# Nanobody substitutions at a helical site on an HNH domain protein

A tryptophan stands out on one helix of the target, an HNH domain-containing protein from Pseudomonadota. It belongs to a largely nonpolar strip, with a lysine at one end and an aspartate on a neighboring helix. All structures and outcomes here are computed, not measured, with each effect taken from a comparison of predicted interfaces.

Target sequence: MGLKRTEHFGVCTCCGRNTALTFHHLIPRKLHRRTAFKKKYSREELNQGIAVCRSCHNGIHDLYTEMQLAKQFASLTALLADPALQLHFAWVAKQK

Starting nanobody: EVQLVESGGRLVRTGGSLRLSCAASGFTISSALMGWFRQAPGKEREVVAAIDKSGGTTTHASFVKGRFTISRDNAKNTVYLQMNSLKPEDTAVYYCAALARNRSTPRKLLLYWGQGTQVTVSS

Structure prediction before any mutation:
Amino acid sequence: MGLKRTEHFGVCTCCGRNTALTFHHLIPRKLHRRTAFKKKYSREELNQGIAVCRSCHNGIHDLYTEMQLAKQFASLTALLADPALQLHFAWVAKQK
Amino acid sequence: EVQLVESGGRLVRTGGSLRLSCAASGFTISSALMGWFRQAPGKEREVVAAIDKSGGTTTHASFVKGRFTISRDNAKNTVYLQMNSLKPEDTAVYYCAALARNRSTPRKLLLYWGQGTQVTVSS
């Protein structure tokens, strides 16, 4: 479902712009039903995420698959340390 | 095919200046988001500066703000990092990076790296 009733605005966790936000599950939602993930993580851990603008959210998925995100980037710290995302977020930060 | 070749790294004294160059081949830099990273011994690579595809917008890390300037010359297909007021803490291998889509996978972004150039700032 594309429409989010959470049209809330605020500071994007990744780029710092004050704009419309989306929610990025640190362990992508498509993986939550898989047995390996249910066995490894609690529901609370699976539901963790960050508020990010659409442009930052898109870059995360343009760079990495859901499995890569779950295995390598399941924390904000890991996302912010990634060089490709650092370049992307720096660019987004300067958009209007 | 895509190659990034950094040059200009050397030993300089504290307070000195240095300009790094990154010559690109296999793509045009106007089609990519370009950046400079550095990696000091025992530390993670960190972004230093970035310049967008048009060259109109630049970003610099807070730890180098006012001292370093990223720029580009599209005619030479080259990106630069002007480094002023150098400090021993700036000692690192500096890497050029390009975030671009390649012809084989045009919908996927790829990050390309140069080999790096050593900058050493002495006390």
């Amino acid at each position: 479902m594309g429409l989010k009733r959470t049209e809330h605005f605020g500071v994007c966790t990744c780029c710092g712009r004050n704009t419309a936000l989306t929610f990025h599950h640190l362990i992508p939602r498509k993986l939550h039903r898989r047995t390996a993930f249910k066995k490894k993580y609690s529901r609370e851990e699976l539901n963790q995420g960050i508020a990010v603008c659409r442009s930052c959210h898109n870059g995360i998925h343009d760079l990495y698959t859901e499995m890569q995100l779950a295995k390598q980037f399941a924390s904000l710290t890991a996302l912010l340390a990634d060089p490709a995302l650092q370049l992307h977020f720096a660019w987004v930060a300067k958009q209007k | 095919e895509v190659q990034l070749v950094e040059s200009g790294g050397r030993l300089v004294r504290t307070g000195g200046s240095l300009r790094l160059s990154c010559a690109a081949s296999g793509f045009t830099i106007s089609s990519a988001l370009m950046g400079w990273f550095r990696q000091a011994p025992g530390k993670e690579r960190e972004v230093v500066a970035a310049i967008d595809k048009s060259g109109g917008t630049t970003t610099h890390a807070s730890f180098v703000k006012g001292r370093f300037t990223i720029s580009r010359d599209n005619a030479k297909n080259t990106v630069y990092l002007q480094m002023n007021s150098l400090k021993p803490e700036d000692t690192a291998v500096y890497y050029c990076a390009a975030l671009a889509r390649n012809r084989s996978t045009p919908r996927k972004l790829l990050l390309y790296w140069g080999q790096g150039t050593q900058v050493t700032v002495s006390s």

The binder's CDR1 meets that tryptophan, target Trp91, while CDR2 lies against target Ala90 and Lys94. CDR3 spans target Asp62, Leu63, Pro83, Ala84 and His88. Framework residues Phe37 and Trp113 rest on target Pro83, with Phe37 also reaching target Leu87.

Residues belong to the binder unless marked as the target's. Each mutant is made from and compared with the reference, the best design so far.

## 1. Lys108→Asn

Lys108→Asn in CDR3 is computed to be neutral, so the starting design remains the reference. Lysine only grazes target Asp62 and Leu63, so asparagine, which holds no lasting contact, probably forfeits little. Elsewhere, Thr59 gains a hydrogen bond to the backbone of target Ala90, while Leu99 loses contact with target His88.

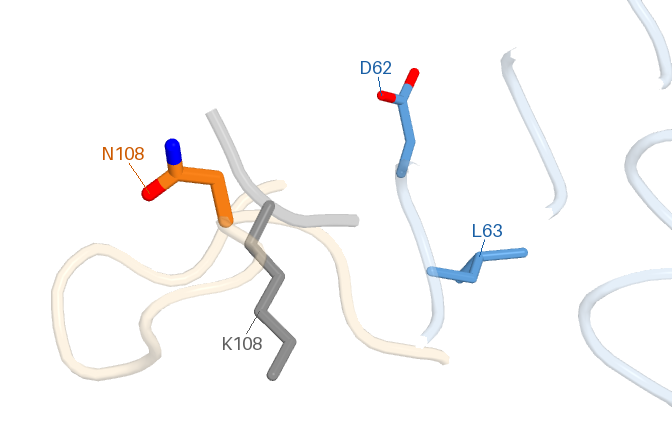
Lys108→Asn, with the old side chain in gray, the new one in orange, and target Asp62 and Leu63 in blue. Dashes in these pictures mark polar contacts in a single prediction; the text follows the consensus of the predictions, so the two can differ.

## 2. Gly35→Leu, Lys108→His, Leu109→Phe

This mutant is expected to be a much weaker binder. In the reference, CDR1's Gly35 skims target Leu87, and Leu109 sits against target Asp62 and Leu63, which Lys108 brushes. The mutant cannot be placed reliably. Added bulk at 35 or 109 may crowd the interface.

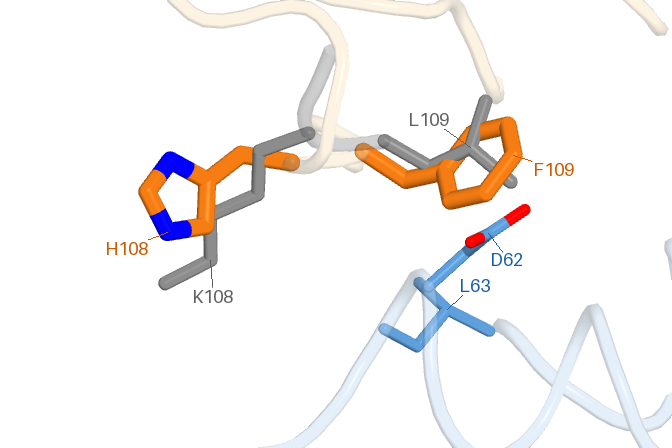
Leu109→Phe and Lys108→His, overlaid on the reference pose beside target Asp62 and Leu63.

## 3. Leu33→Tyr, Arg101→Ile, Leu109→Phe

The combination is computed to be unfavorable, and its binding mode is uncertain. Isoleucine cannot form the salt bridge that CDR3's Arg101 makes with target Asp62. Rigid rings also replace Leu109 and CDR1's Leu33, which nestles against target Leu87 and Trp91. Any of these could be responsible.

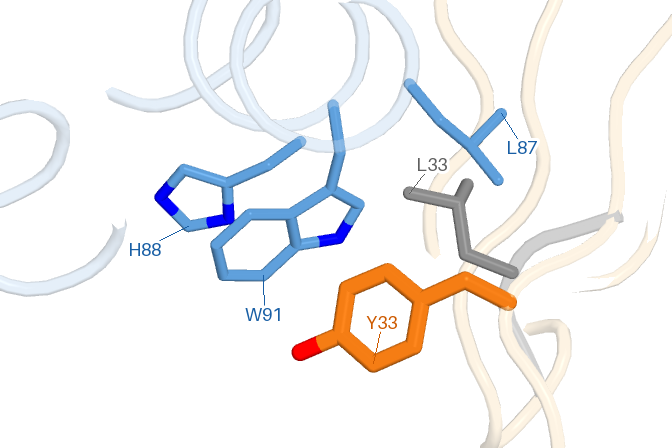
Leu33→Tyr beside target Leu87, His88 and Trp91.

## 4. Leu33→Phe, Leu109→Ala, Leu111→Trp

Replacing these leucines is computed to be strongly unfavorable. All three contact the target in the reference, with CDR3's Leu111 covering target Pro83 and Ala84. No dependable complex emerges, but enlarging two side chains and shortening another plausibly spoils the nonpolar fit.

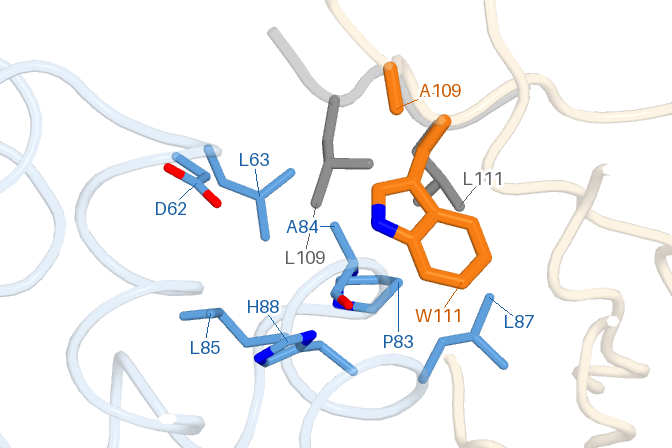
Leu111→Trp and Leu109→Ala, overlaid on the reference pose near target Asp62, Leu63, Pro83 and Ala84.

## 5. Leu33→Phe, Gly35→Ile

This CDR1 mutant is expected to be a weaker binder. Both original residues lie by target Leu87, and both replacements are larger. They may compete for limited room against the helix, although the mutant's placement is too uncertain to confirm it.

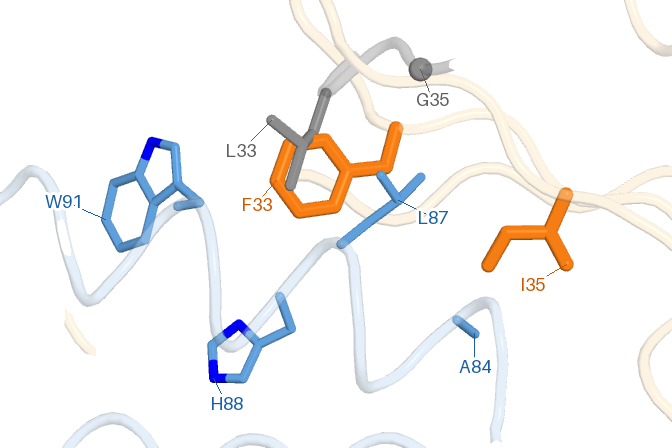
Leu33→Phe and Gly35→Ile near target Ala84, Leu87, His88 and Trp91.

## 6. Lys53→Arg, Pro106→Gly

The pair is computed to be favorable, and both substitutions enter the reference. Neither position 53 in CDR2 nor 106 in CDR3 holds a lasting target contact before or after, so contacts do not explain the gain. Glycine might let CDR3 settle more freely than proline does, but its effect is not isolated.

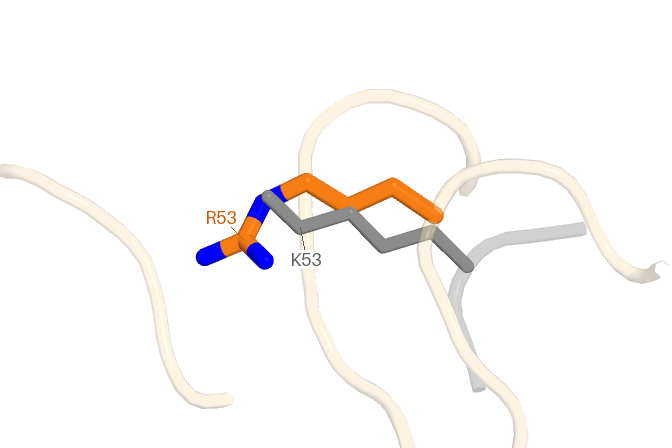
Lys53→Arg, with no target residue near enough to draw.

## 7. Leu33→Phe, Asp52→Ile, Thr57→Glu

A much weaker binder is expected from these substitutions. In the reference, Leu33 and CDR2's Asp52 both lean on target Trp91, and Thr57 meets target Lys94. Glutamate could in principle pair with that lysine, but no reliable arrangement is predicted. Altering both neighbors of the tryptophan may be costly.

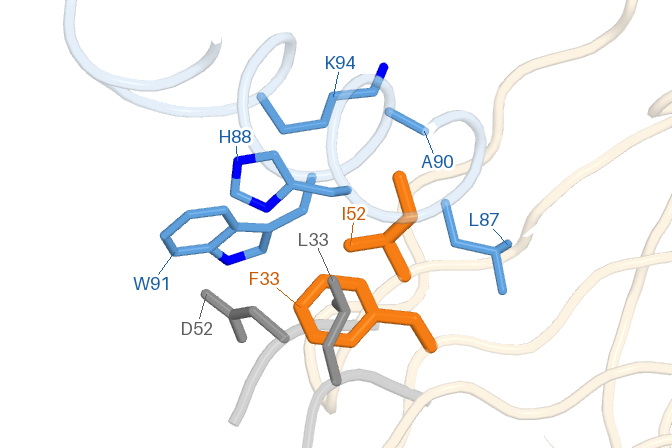
Leu33→Phe and Asp52→Ile near target Leu87, Trp91 and Lys94.

## 8. Thr57→Ser, Ala100→Met

This mutant is expected to bind about as well as the reference and is not carried forward. Serine lacks threonine's methyl group and keeps only a glancing contact with target Lys94, suggesting that close contact here matters little. Position 100 in CDR3 has no consistent target partner as either alanine or methionine.

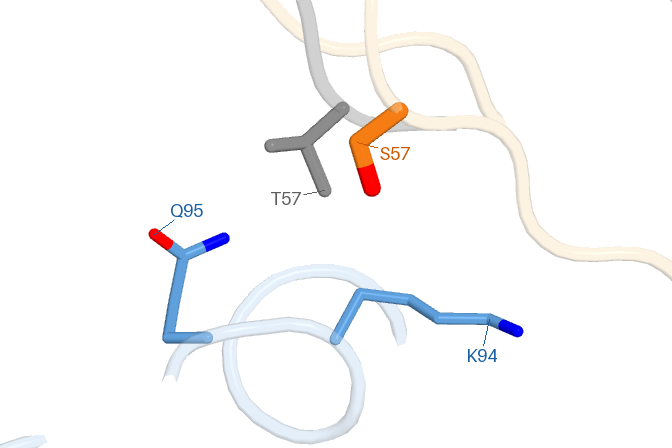
Thr57→Ser beside target Lys94 and Gln95.

## 9. Met34→Leu, Asp52→Arg, Leu109→Met

Together these are computed to be neutral, leaving the reference unchanged. CDR1's position 34 still just brushes target Leu87. Arg52 lies against target Trp91 as aspartate does, despite the reversed charge. Met109 keeps target Leu63 but loses target Asp62, so a flexible nonpolar chain seems an adequate stand-in, unless the effects offset one another.

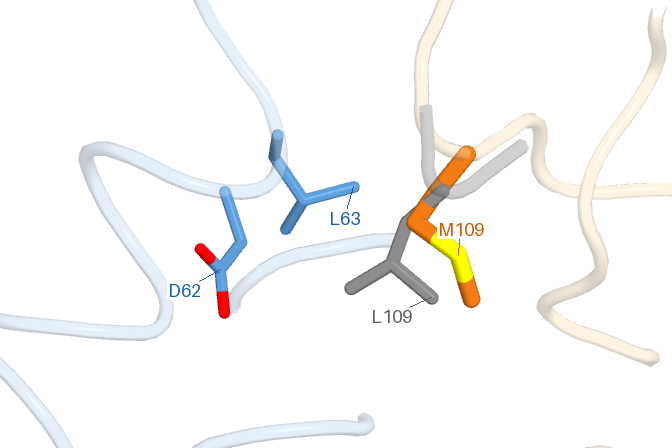
Leu109→Met beside target Asp62 and Leu63.

## 10. Leu33→Tyr, Lys108→Gly, Leu109→Thr

This set is computed to be strongly unfavorable and yields no trustworthy complex. Tyrosine again adds a ring where leucine meets target Leu87 and Trp91. Glycine removes a side chain that skirts target Asp62, Tyr64 and Thr65, while the shorter, polar threonine may cover target Leu63 poorly. Their contributions cannot be separated.

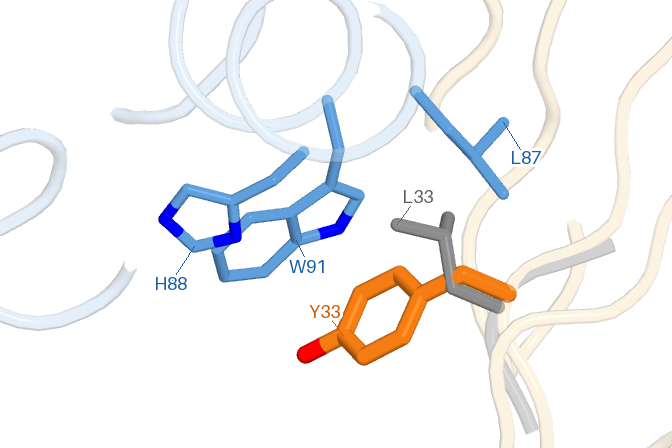
Leu33→Tyr with target Leu87, His88 and Trp91.

## 11. Ala50→Arg, Thr59→Pro, Leu99→Phe

The mutant is expected to be a far weaker binder. In the reference, CDR2's Ala50 grazes target Leu87, Thr59 rests on target Ala90 and Lys94, and CDR3's Leu99 meets target His88. The new contacts are unresolved. Arginine and phenylalanine could crowd the helix, and proline could distort the binder's backbone.

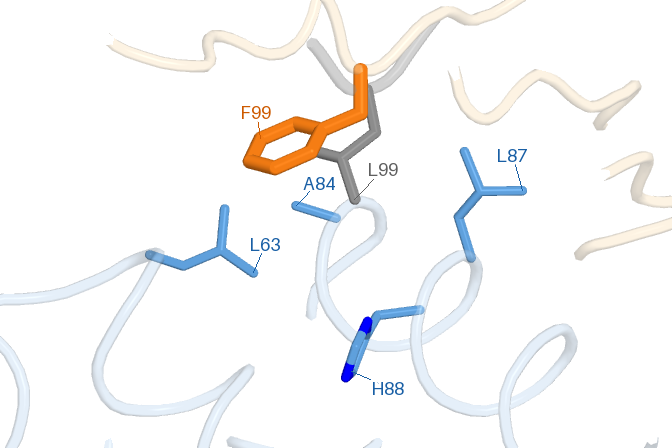
Leu99→Phe, overlaid on the reference pose among target Leu63, Ala84, Leu87 and His88.

## 12. Leu33→Phe, Met34→Phe, Leu111→Phe

Introducing these phenylalanines is computed to be unfavorable. The original side chains line the helix from target Pro83 to Trp91, with Met34 only marginally involved. The mutant has no well-defined placement, which suggests that shape matters here as well as nonpolar character.

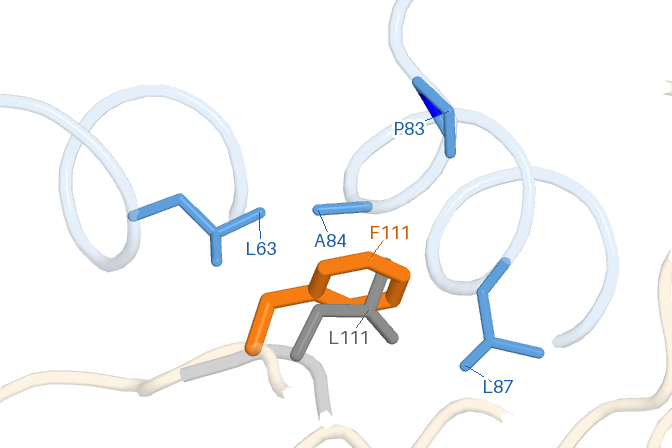
Leu111→Phe near target Leu63, Pro83, Ala84 and Leu87.

## 13. Met34→Leu, Lys108→His

This pair is expected to give a weaker binder. Position 34 keeps its faint contact with target Leu87. Position 108 trades light contact with target Asp62, Tyr64 and Thr65 for equally light contact with target His61 and Asp62. Leu34 also appears in neutral mutant 9, which casts some suspicion on histidine, but these small shifts do not explain the loss.

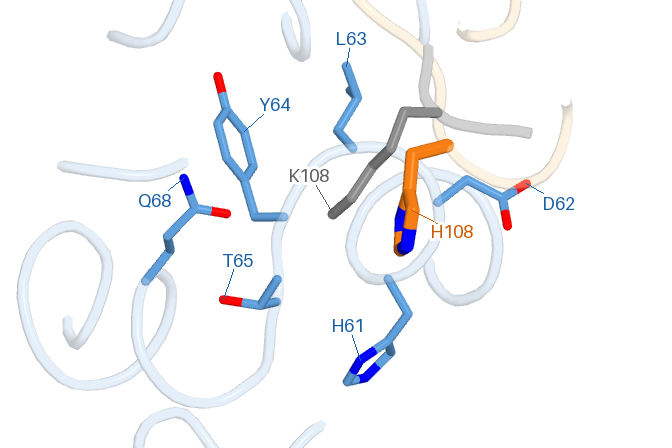
Lys108→His beside target His61, Asp62, Tyr64 and Thr65.

## 14. Asp52→Asn, Leu99→Asp

These substitutions are computed to be unfavorable, and the nanobody adopts a different pose. Position 52 leaves target Trp91 and just reaches target Pro83, while position 99 leaves target His88 and skims target Leu87. The cost of burying a charge in leucine's place may drive the move, though Asn52 could contribute.

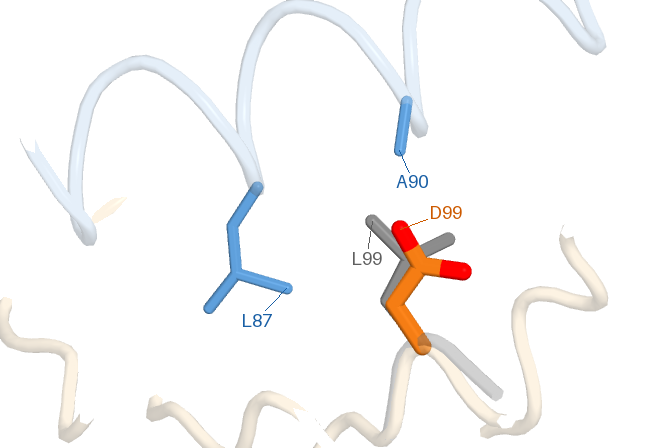
Leu99→Asp near target Leu87 and Ala90, with the reference binder overlaid on the new pose.

## 15. Thr59→Glu

Thr59→Glu alone is computed to be strongly unfavorable. Threonine fits against target Ala90 and Lys94, whereas the glutamate mutant finds no convincing position. A nearby lysine evidently does not guarantee a salt bridge. Position 59 probably faces the alanine's methyl group and the lysine's hydrocarbon stem, a poor setting for a longer, charged side chain.

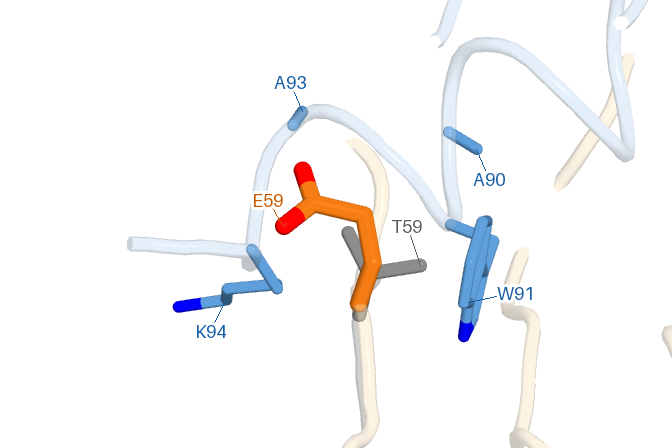
Thr59→Glu beside target Ala90, Trp91, Ala93 and Lys94.

## 16. Asn102→Arg, Lys108→Arg

This CDR3 mutant is expected to be a stronger binder and becomes the reference. Where lysine only skirts the surface, Arg108 hydrogen bonds to the backbone of target His61 and lies against target Leu63. Its long reach and guanidinium group suit a backbone carbonyl. Position 102 has no persistent contact either way, so Arg108 is the likelier contributor, though it is not tested alone.

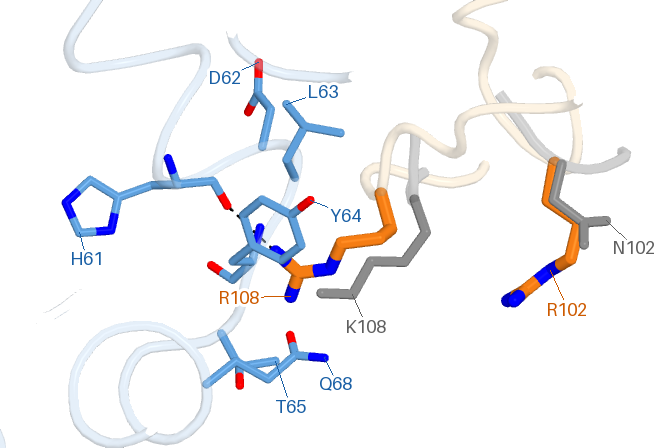
Lys108→Arg and Asn102→Arg, with target His61, Asp62, Leu63 and Tyr64.

## 17. Ala100→Arg, Arg107→Gly, Leu110→Val

These CDR3 substitutions are computed to be favorable, and all are carried forward. None of the new residues engages the target consistently, and Arg107's slight contact with target Asp62 disappears. Elsewhere, the backbone of framework Val47 gains a hydrogen bond to target Gln86. The benefit may be indirect, through loop shape or seating.

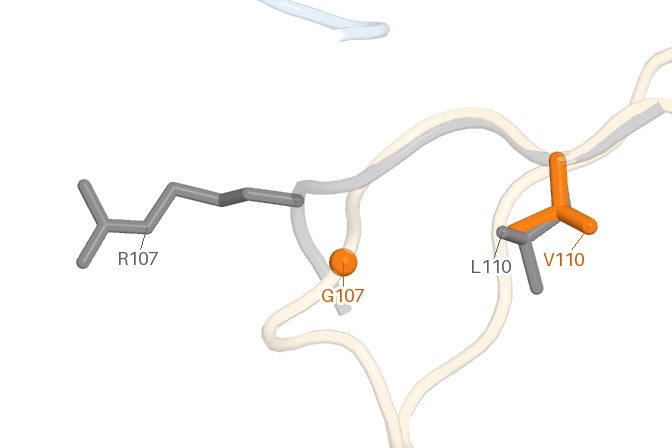
Arg107→Gly and Leu110→Val, with no target residue close enough to show.

## 18. Asp52→Pro, Leu99→Lys

This mutant is expected to be a much weaker binder, with no reliable bound structure. In the reference, Asp52 now only grazes target Trp91, while Leu99 still rests on target His88. As in mutant 14, a charge at 99 may be poorly accommodated, but proline could also deform CDR2.

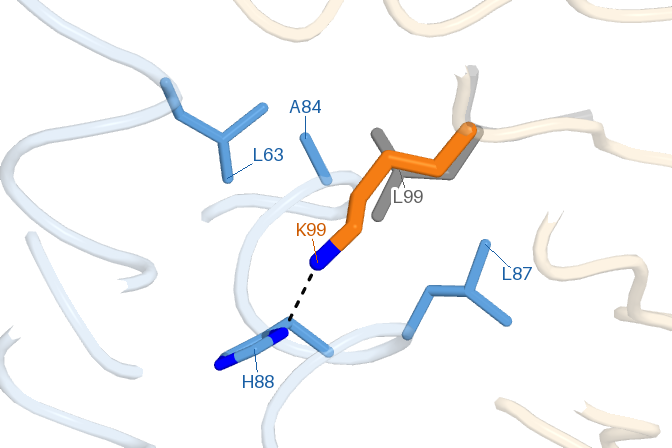
Leu99→Lys among target Leu63, Ala84, Leu87 and His88.

## 19. Thr59→Val

Thr59→Val alone is computed to be favorable and joins the reference. Valine keeps threonine's branched shape and its contacts with target Ala90 and Lys94, but has a methyl in place of the hydroxyl. Taken with mutant 15, this suggests a preference for a compact nonpolar group. Asp52 also gains a hydrogen bond to target Trp91, while Val47 loses its bond to target Gln86.

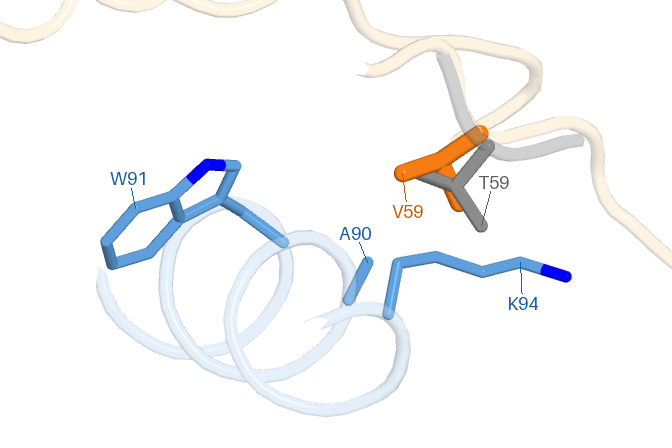
Thr59→Val beside target Ala90, Trp91 and Lys94.

## The resulting design

Mutant 19 is the best overall and is expected to be a much stronger binder than the start, with a confidently predicted interface. It carries Lys53→Arg, Thr59→Val, Ala100→Arg, Asn102→Arg, Pro106→Gly, Arg107→Gly, Lys108→Arg and Leu110→Val.

Final nanobody: EVQLVESGGRLVRTGGSLRLSCAASGFTISSALMGWFRQAPGKEREVVAAIDRSGGTTVHASFVKGRFTISRDNAKNTVYLQMNSLKPEDTAVYYCAALRRRRSTGGRLVLYWGQGTQVTVSS

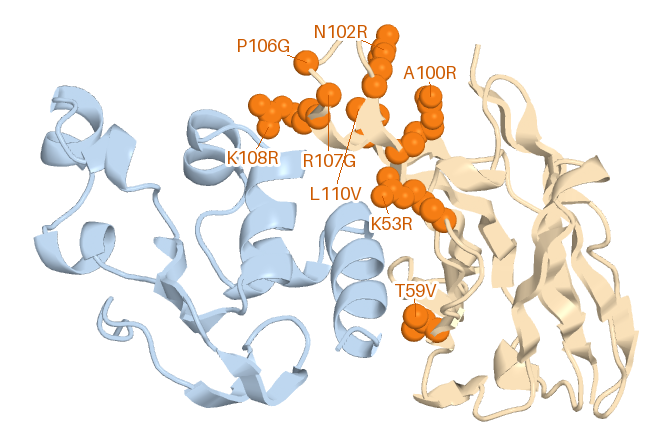
The whole final complex, with the target pale blue, the binder pale orange, and side chains that differ from the start as orange spheres.

## What this target wants from a binder

The predictions favor moderately sized aliphatic side chains along the target helix. Leu33 covers target Leu87 and Trp91, Val59 meets target Ala90 and Lys94, Leu99 meets target His88, and Leu111 covers target Pro83 and Ala84. Framework Phe37 and Trp113 complete this surface, though neither is varied.

Around that strip, the favored design makes specific polar contacts. Arg101 pairs with target Asp62, and Arg108 hydrogen bonds to the backbone of target His61 and Tyr64. Leu109 covers target Leu63 and bonds backbone to backbone with target Asp62. Asp52 hydrogen bonds to target Trp91, although Arg52 and Met109 are tolerated in one combination. Glycines and arginines away from the interface accompany several gains, for reasons that remain unclear.

The predictions argue most directly against glutamate at 59. They also disfavor aromatic rings at 33, 109 and 111, bulk at 35, short side chains at 109 and charge at 99, although each of those warnings rests on mutants with several substitutions.